# Minibinder design against a DUF4258 domain-containing protein

The target was a DUF4258 domain-containing protein from the Patescibacteria group.

Target sequence: MAKFIQSANLFEVRSVLGKNIRTTKRYWEFIVKFKHAELENKLPEVLKTIQKAQFVYQDTEHKEIFLYYYKINKHWICAVCRHLSQDGFLVTAYLTAKSKRRGIKVWPKKK

Starting binder sequence: GEEERKLIKKLKREGKEMNKLPYRLEIEEVGDSKKNKKKREKIKKRYEESKEEYVELFVEQQLNILAQQQ

All structures and outcomes described here are computational predictions, and none has been checked by experiment.

## Step 1: N19D, E29K, E53K

With N19D, E29K and E53K, the binder ranked worse than the starting design. Binder E29 had hydrogen-bonded to target T96, E53 had rested against target F30 and F34, and N19 had grazed target K35. The variant could not be placed reliably, so the responsible swap remained unclear.

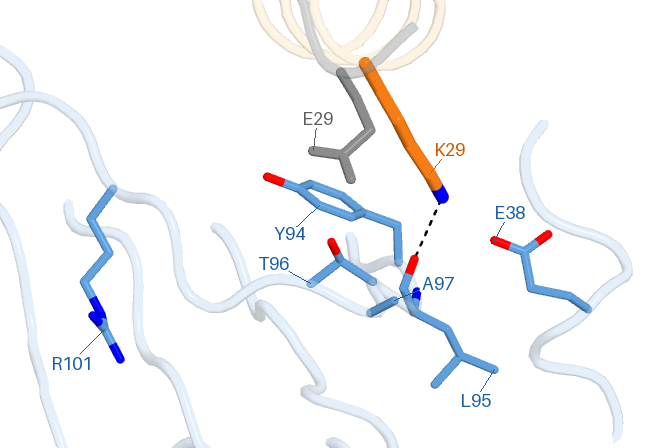
E29K near target Y94, L95 and T96, with the old side chain in gray, the new one in orange and target residues in blue. The close-ups each come from a single predicted structure, whose polar contacts are dashed; the text counts only contacts that most of the models share.

## Step 2: L25R, Y54D, E60S

L25R, Y54D and E60S made the modelled interaction much weaker, leaving no dependable binding geometry. The original residues had supplied a nonpolar contact with target V80 (L25), ring contacts with target Y27 and F30 plus a hydrogen bond to Y27 (Y54), and a salt bridge to target R26 (E60). Altering them all at once may have removed too much support.

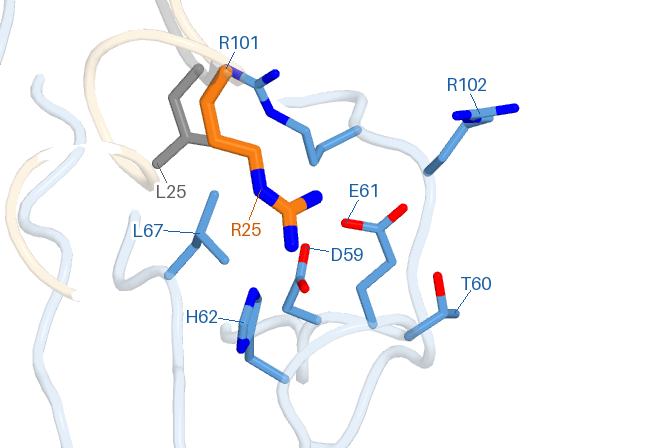
L25R, overlaid on the earlier design's pose, near target D59, E61, H62 and R102.

## Step 3: R24T, E53K, L57E

Swapping in R24T, E53K and L57E left the ranking about level. The binder shifted, and T24 lacked the arginine's salt bridges to target D59 and E61. However, binder E57 paired with target R26, and both E57 and K53 still lay against target F30. Gains and losses may have cancelled.

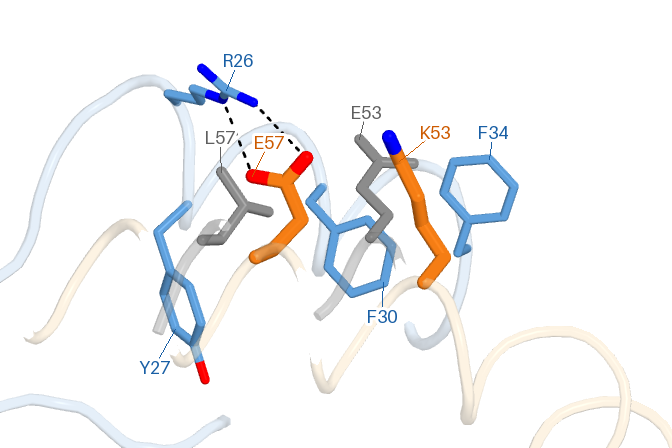
L57E and E53K beside target R26, Y27, F30 and F34.

## Step 4: E29R, S50N, Y54R

E29R, S50N and Y54R had little net effect on predicted affinity. Binder R29 traded the hydrogen bond to target T96 for a salt bridge to E38 and contacts with Y94 and the L95 backbone, but approached the like-charged target K35. On helix 2, N50 retained target F30 and F34, while R54 kept F30 and lost Y27.

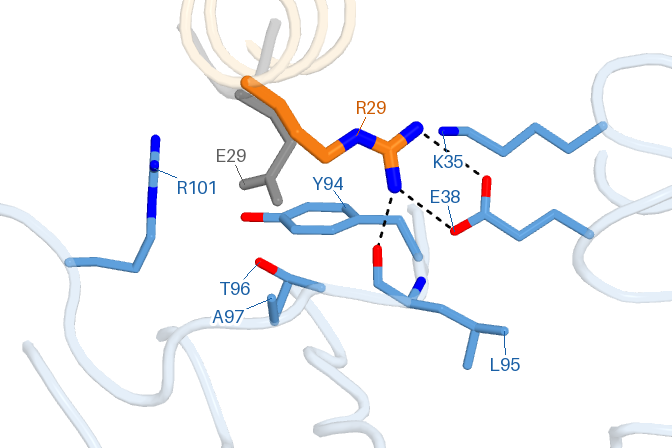
E29R among target K35, E38, Y94, L95 and T96.

## Step 5: F58Y, Q62K

The pair F58Y and Q62K ranked about the same as the start. Binder Y58 stayed against target F89, and its added hydroxyl hydrogen-bonded to target R82. Binder K62 lost the glutamine's contact with F89 and brought a positive charge near R82, possibly offsetting that bond.

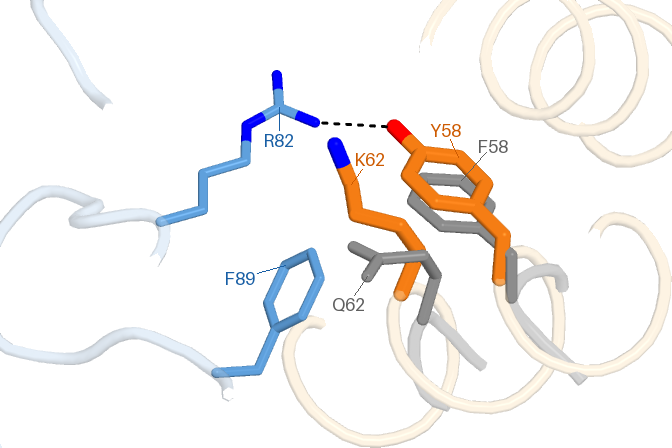
F58Y and Q62K next to target R82 and F89.

## Step 6: G1S, D32E, K37E

G1S, D32E and K37E left the modelled interaction essentially unchanged. None of these binder positions engaged the target consistently before or after, so the starting design remained the current lead.

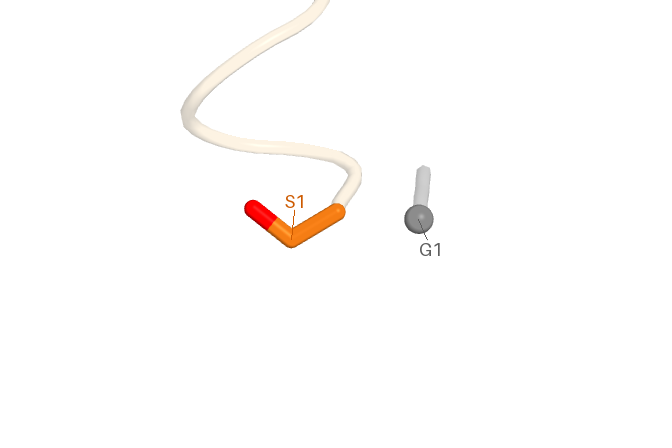
G1S, with no target residue near enough to draw.

## Step 7: E26D, F58Y

E26D and F58Y together were expected to enhance affinity, and this variant became the current lead. On helix 1, the shorter D26 hydrogen-bonded to target H36, which the glutamate had only leaned against. Binder Y58 again bonded to target R82 while touching F89, and binder Q68 reached target I5. The new hydrogen bonds plausibly helped, though neither swap was tried alone.

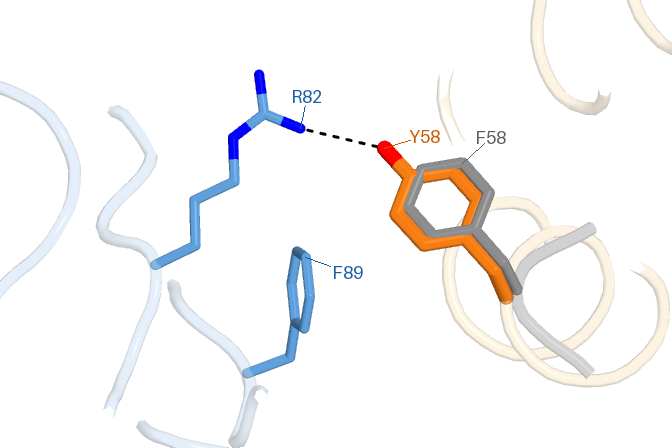
F58Y with target R82 and F89.

## Step 8: P22E, R46K, Q62K

The design carrying P22E, R46K and Q62K ranked far below the current lead and had no credible docked position. Binder P22 had nestled against target V91 and T92, Q62 had touched target F89, and R46 had only brushed target F34 and K35. A charge beside V91 may have been hard to accommodate in this setting.

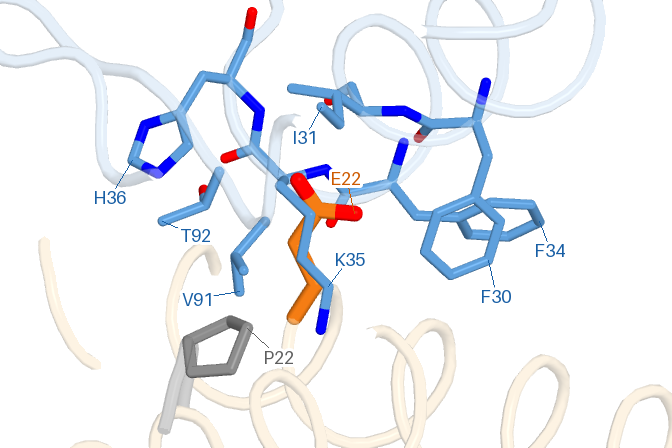
P22E, overlaid on the earlier design's pose, near target K35, H36, V91 and T92.

## Step 9: N19H, P22Q, Y54F

N19H, P22Q and Y54F were expected to hurt considerably. In the current lead, binder N19 hydrogen-bonded to target K35, P22 met target V91 and T92, and Y54 hydrogen-bonded to target Y27. Phenylalanine lacks the hydroxyl for that last bond, but the variant's placement was too uncertain to show which change mattered.

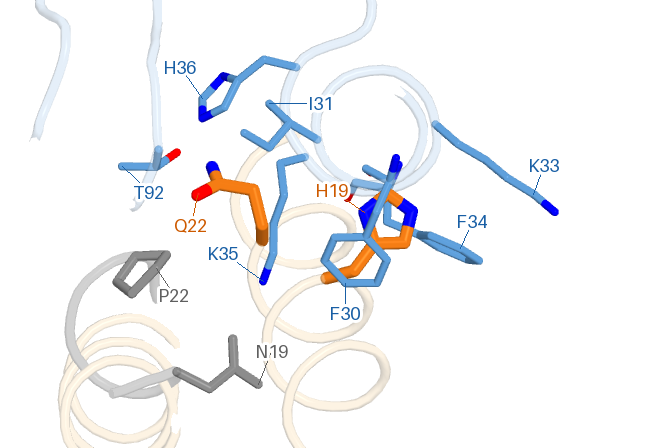
N19H and P22Q, overlaid on the earlier design's pose, near target F34, K35, H36 and T92.

## Step 10: R24L, S50P, E60D

Predicted binding weakened sharply with R24L, S50P and E60D, and no trustworthy arrangement emerged. Leucine could not replace binder R24's salt bridges to target D59 and E61, and aspartate shortened the reach toward target R26. Proline at binder position 50, facing target F30 and F34, may also have distorted helix 2.

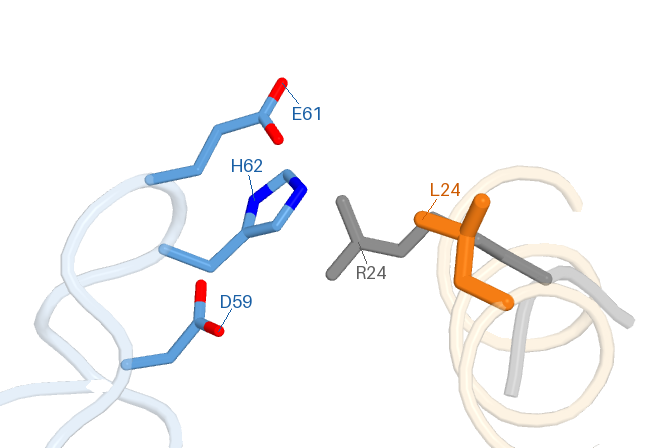
R24L near target D59, E61 and H62.

## Step 11: L21F, R46K

L21F with R46K ranked worse. Binder F21 kept the leucine's contact with target I65 and added H62, while K46 only skimmed target F34. Elsewhere, binder Q61 lost its hydrogen bond to the target T24 backbone and Q68 left target I5. The larger ring may have nudged the binder out of position.

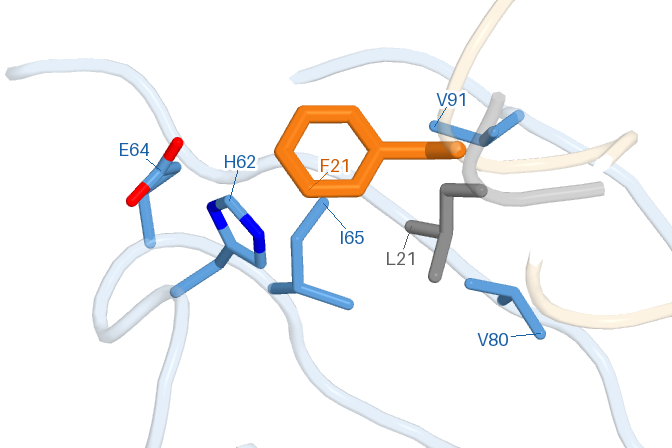
L21F beside target H62, I65, V80 and V91.

## Step 12: E4L, P22E

E4L and P22E were expected to reduce affinity greatly, and the complex could not be modelled with confidence. Binder E4 had made no lasting target contact, so suspicion fell on replacing P22 beside target V91 and T92 in this background. An indirect effect of E4L could not be excluded.

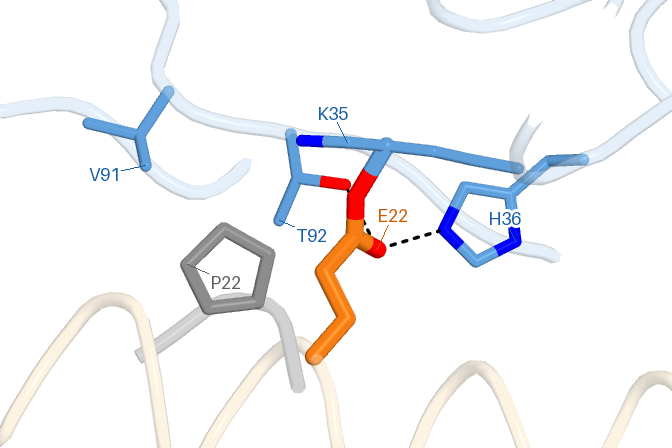
P22E near target K35, H36, V91 and T92.

## Step 13: Y54S, I65T

After Y54S and I65T, the modelled interaction became far weaker. Binder S54 still touched target F30 but lost Y27, and T65 left target F89 for a faint contact with D87. Binder L25, Q61 and Q68 also lost contacts, suggesting that the two smaller side chains together loosened this interface.

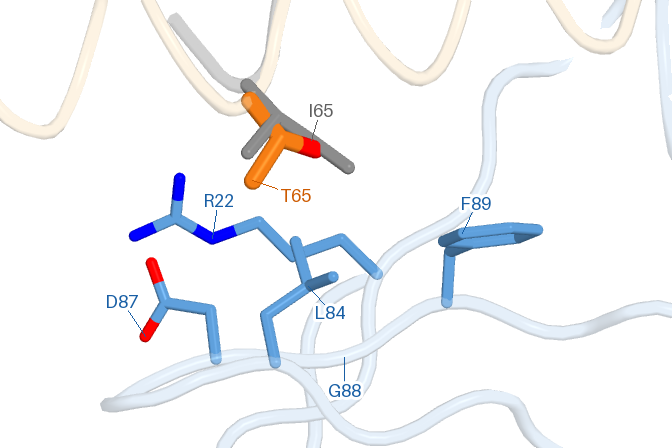
I65T near target L84, D87 and F89.

## Step 14: R24I, L25V, E53D

The combination of R24I, L25V and E53D ranked much worse, without a convincing bound model. Binder R24 had paired with target D59 and E61, L25 had lain against target V80 and Y94, and E53 against target F30. The shorter replacements may have fallen out of reach, and isoleucine and valine also favor helices less.

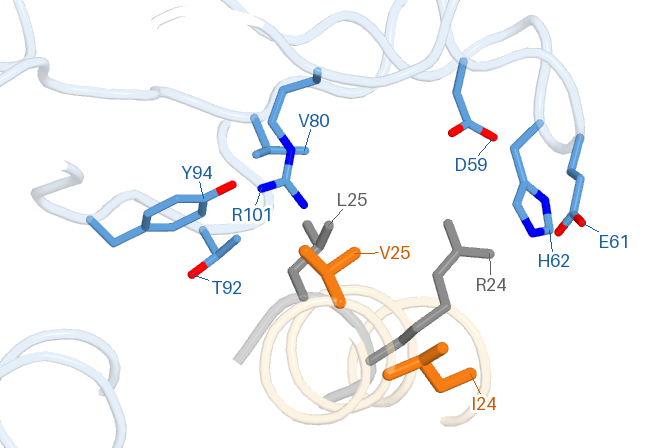
L25V and R24I, overlaid on the earlier design's pose, near target D59, E61, V80 and Y94.

## Step 15: E29W, Q62M

E29W and Q62M were expected to hurt. Binder W29 touched target T96 and K100 but gave up the hydrogen bond to T96, while M62 added target L84 to its F89 contact. Binder M18 lost target V91 and Q68 lost target I5. The extra nonpolar surface apparently did not compensate.

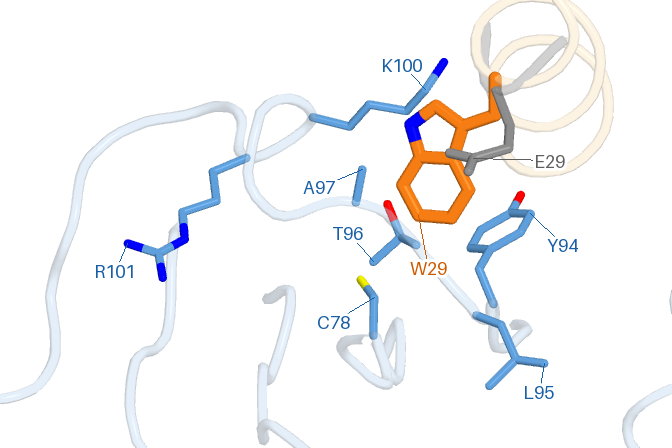
W29, from the E29W swap, near target Y94, T96 and K100.

## Step 16: K12R, Q62K, I65T

K12R, Q62K and I65T strengthened the modelled interaction and were carried into the new lead. Binder R12, like the lysine, made no sustained contact. This time K62 and T65 both kept target F89, and T65 added target D87, although K62 remained near the positive target R82.

Binder E14, R46 and Y47 gained contacts with target R82, F34 and K35, respectively, while L25 lost target V80 and Q68 lost target I5. Retaining F89 may have distinguished this variant from steps 5 and 13, but no single swap could be credited.

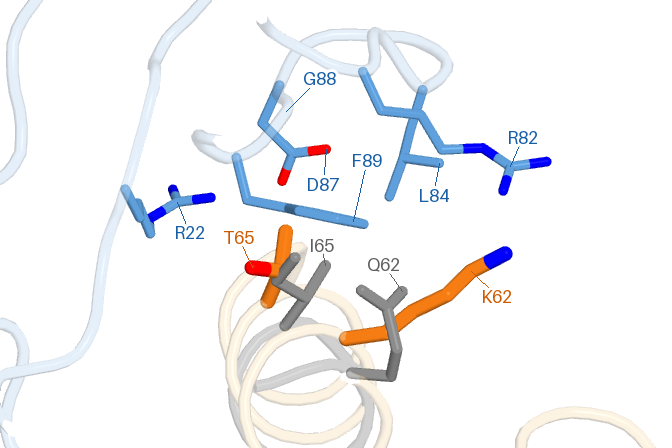
I65T and Q62K near target R82, L84, D87 and F89.

## Step 17: N19H, P22E, Y54S

With N19H, P22E and Y54S, the design ranked better and became the current lead. Binder H19 gave up the asparagine's hydrogen bond to target K35. Instead, E22 formed a salt bridge with K35 while keeping target V91 and T92, and S54 hydrogen-bonded to K35 while keeping target F30. Target Y27, released by position 54, gained a contact with binder L57.

Each swap had appeared in a much poorer variant. Shrinking binder Y54 may have left room for K35 to engage both E22 and S54, though the step 16 swaps could also have contributed.

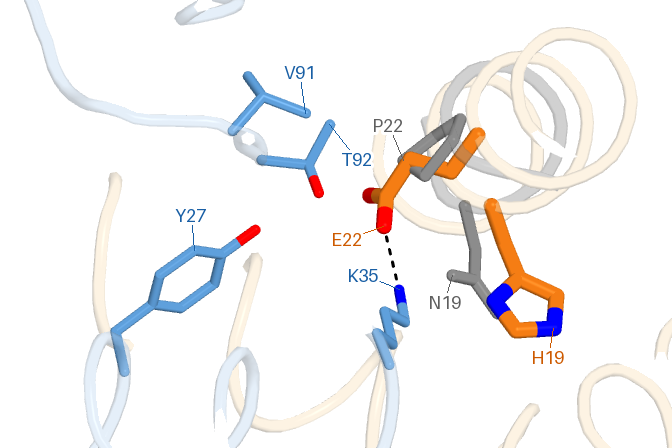
P22E and N19H with target Y27, K35, V91 and T92.

## What the target wants from a binder

The step 17 design was the best overall and ranked far better than the start, with a confidently predicted interface. It carried K12R, N19H, P22E, E26D, Y54S, F58Y, Q62K and I65T.

Final binder sequence: GEEERKLIKKLRREGKEMHKLEYRLDIEEVGDSKKNKKKREKIKKRYEESKEESVELYVEQKLNTLAQQQ

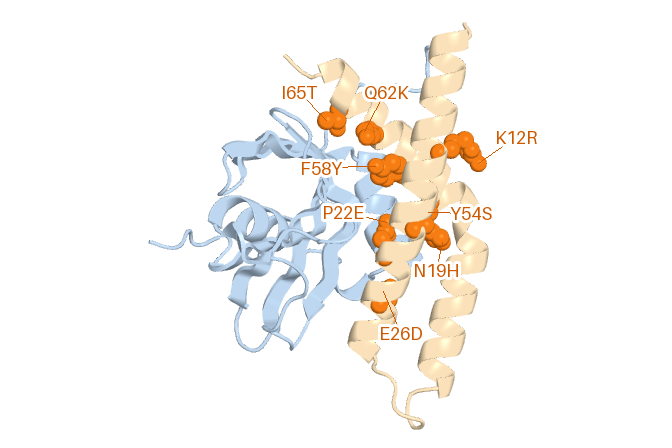
The final complex, with the target in pale blue, the binder in pale orange and side chains that differ from the start as orange spheres.

On binder helix 1, the predictions favored moderately sized nonpolar residues: M18 and L21 against target I65, and L25 against target Y94. Acidic side chains suited the nearby polar groups, with binder E14, E22, D26 and E29 meeting target R82, K35, H36 and T96, respectively. Binder R24 complemented target E61.

On helix 2, the predictions favored covering the target's aromatic residues while satisfying their polar neighbors. Binder E53, S54 and L57 covered target F30, and Y58, Q61, K62 and T65 surrounded target F89. Binder Y58 offered a hydroxyl to target R82, E60 a carboxylate to target R26, and Q61 an amide to the target backbone.

The predictions argued against combinations that put large aromatics at binder positions 21 or 29, placed proline within helix 2, or stripped several contacts at once. Swaps made only away from the interface brought no gain. Glutamate at binder position 22 and serine at 54 were favored only together, alongside H19 and the step 16 swaps, so the partners of target K35 were best treated as a group.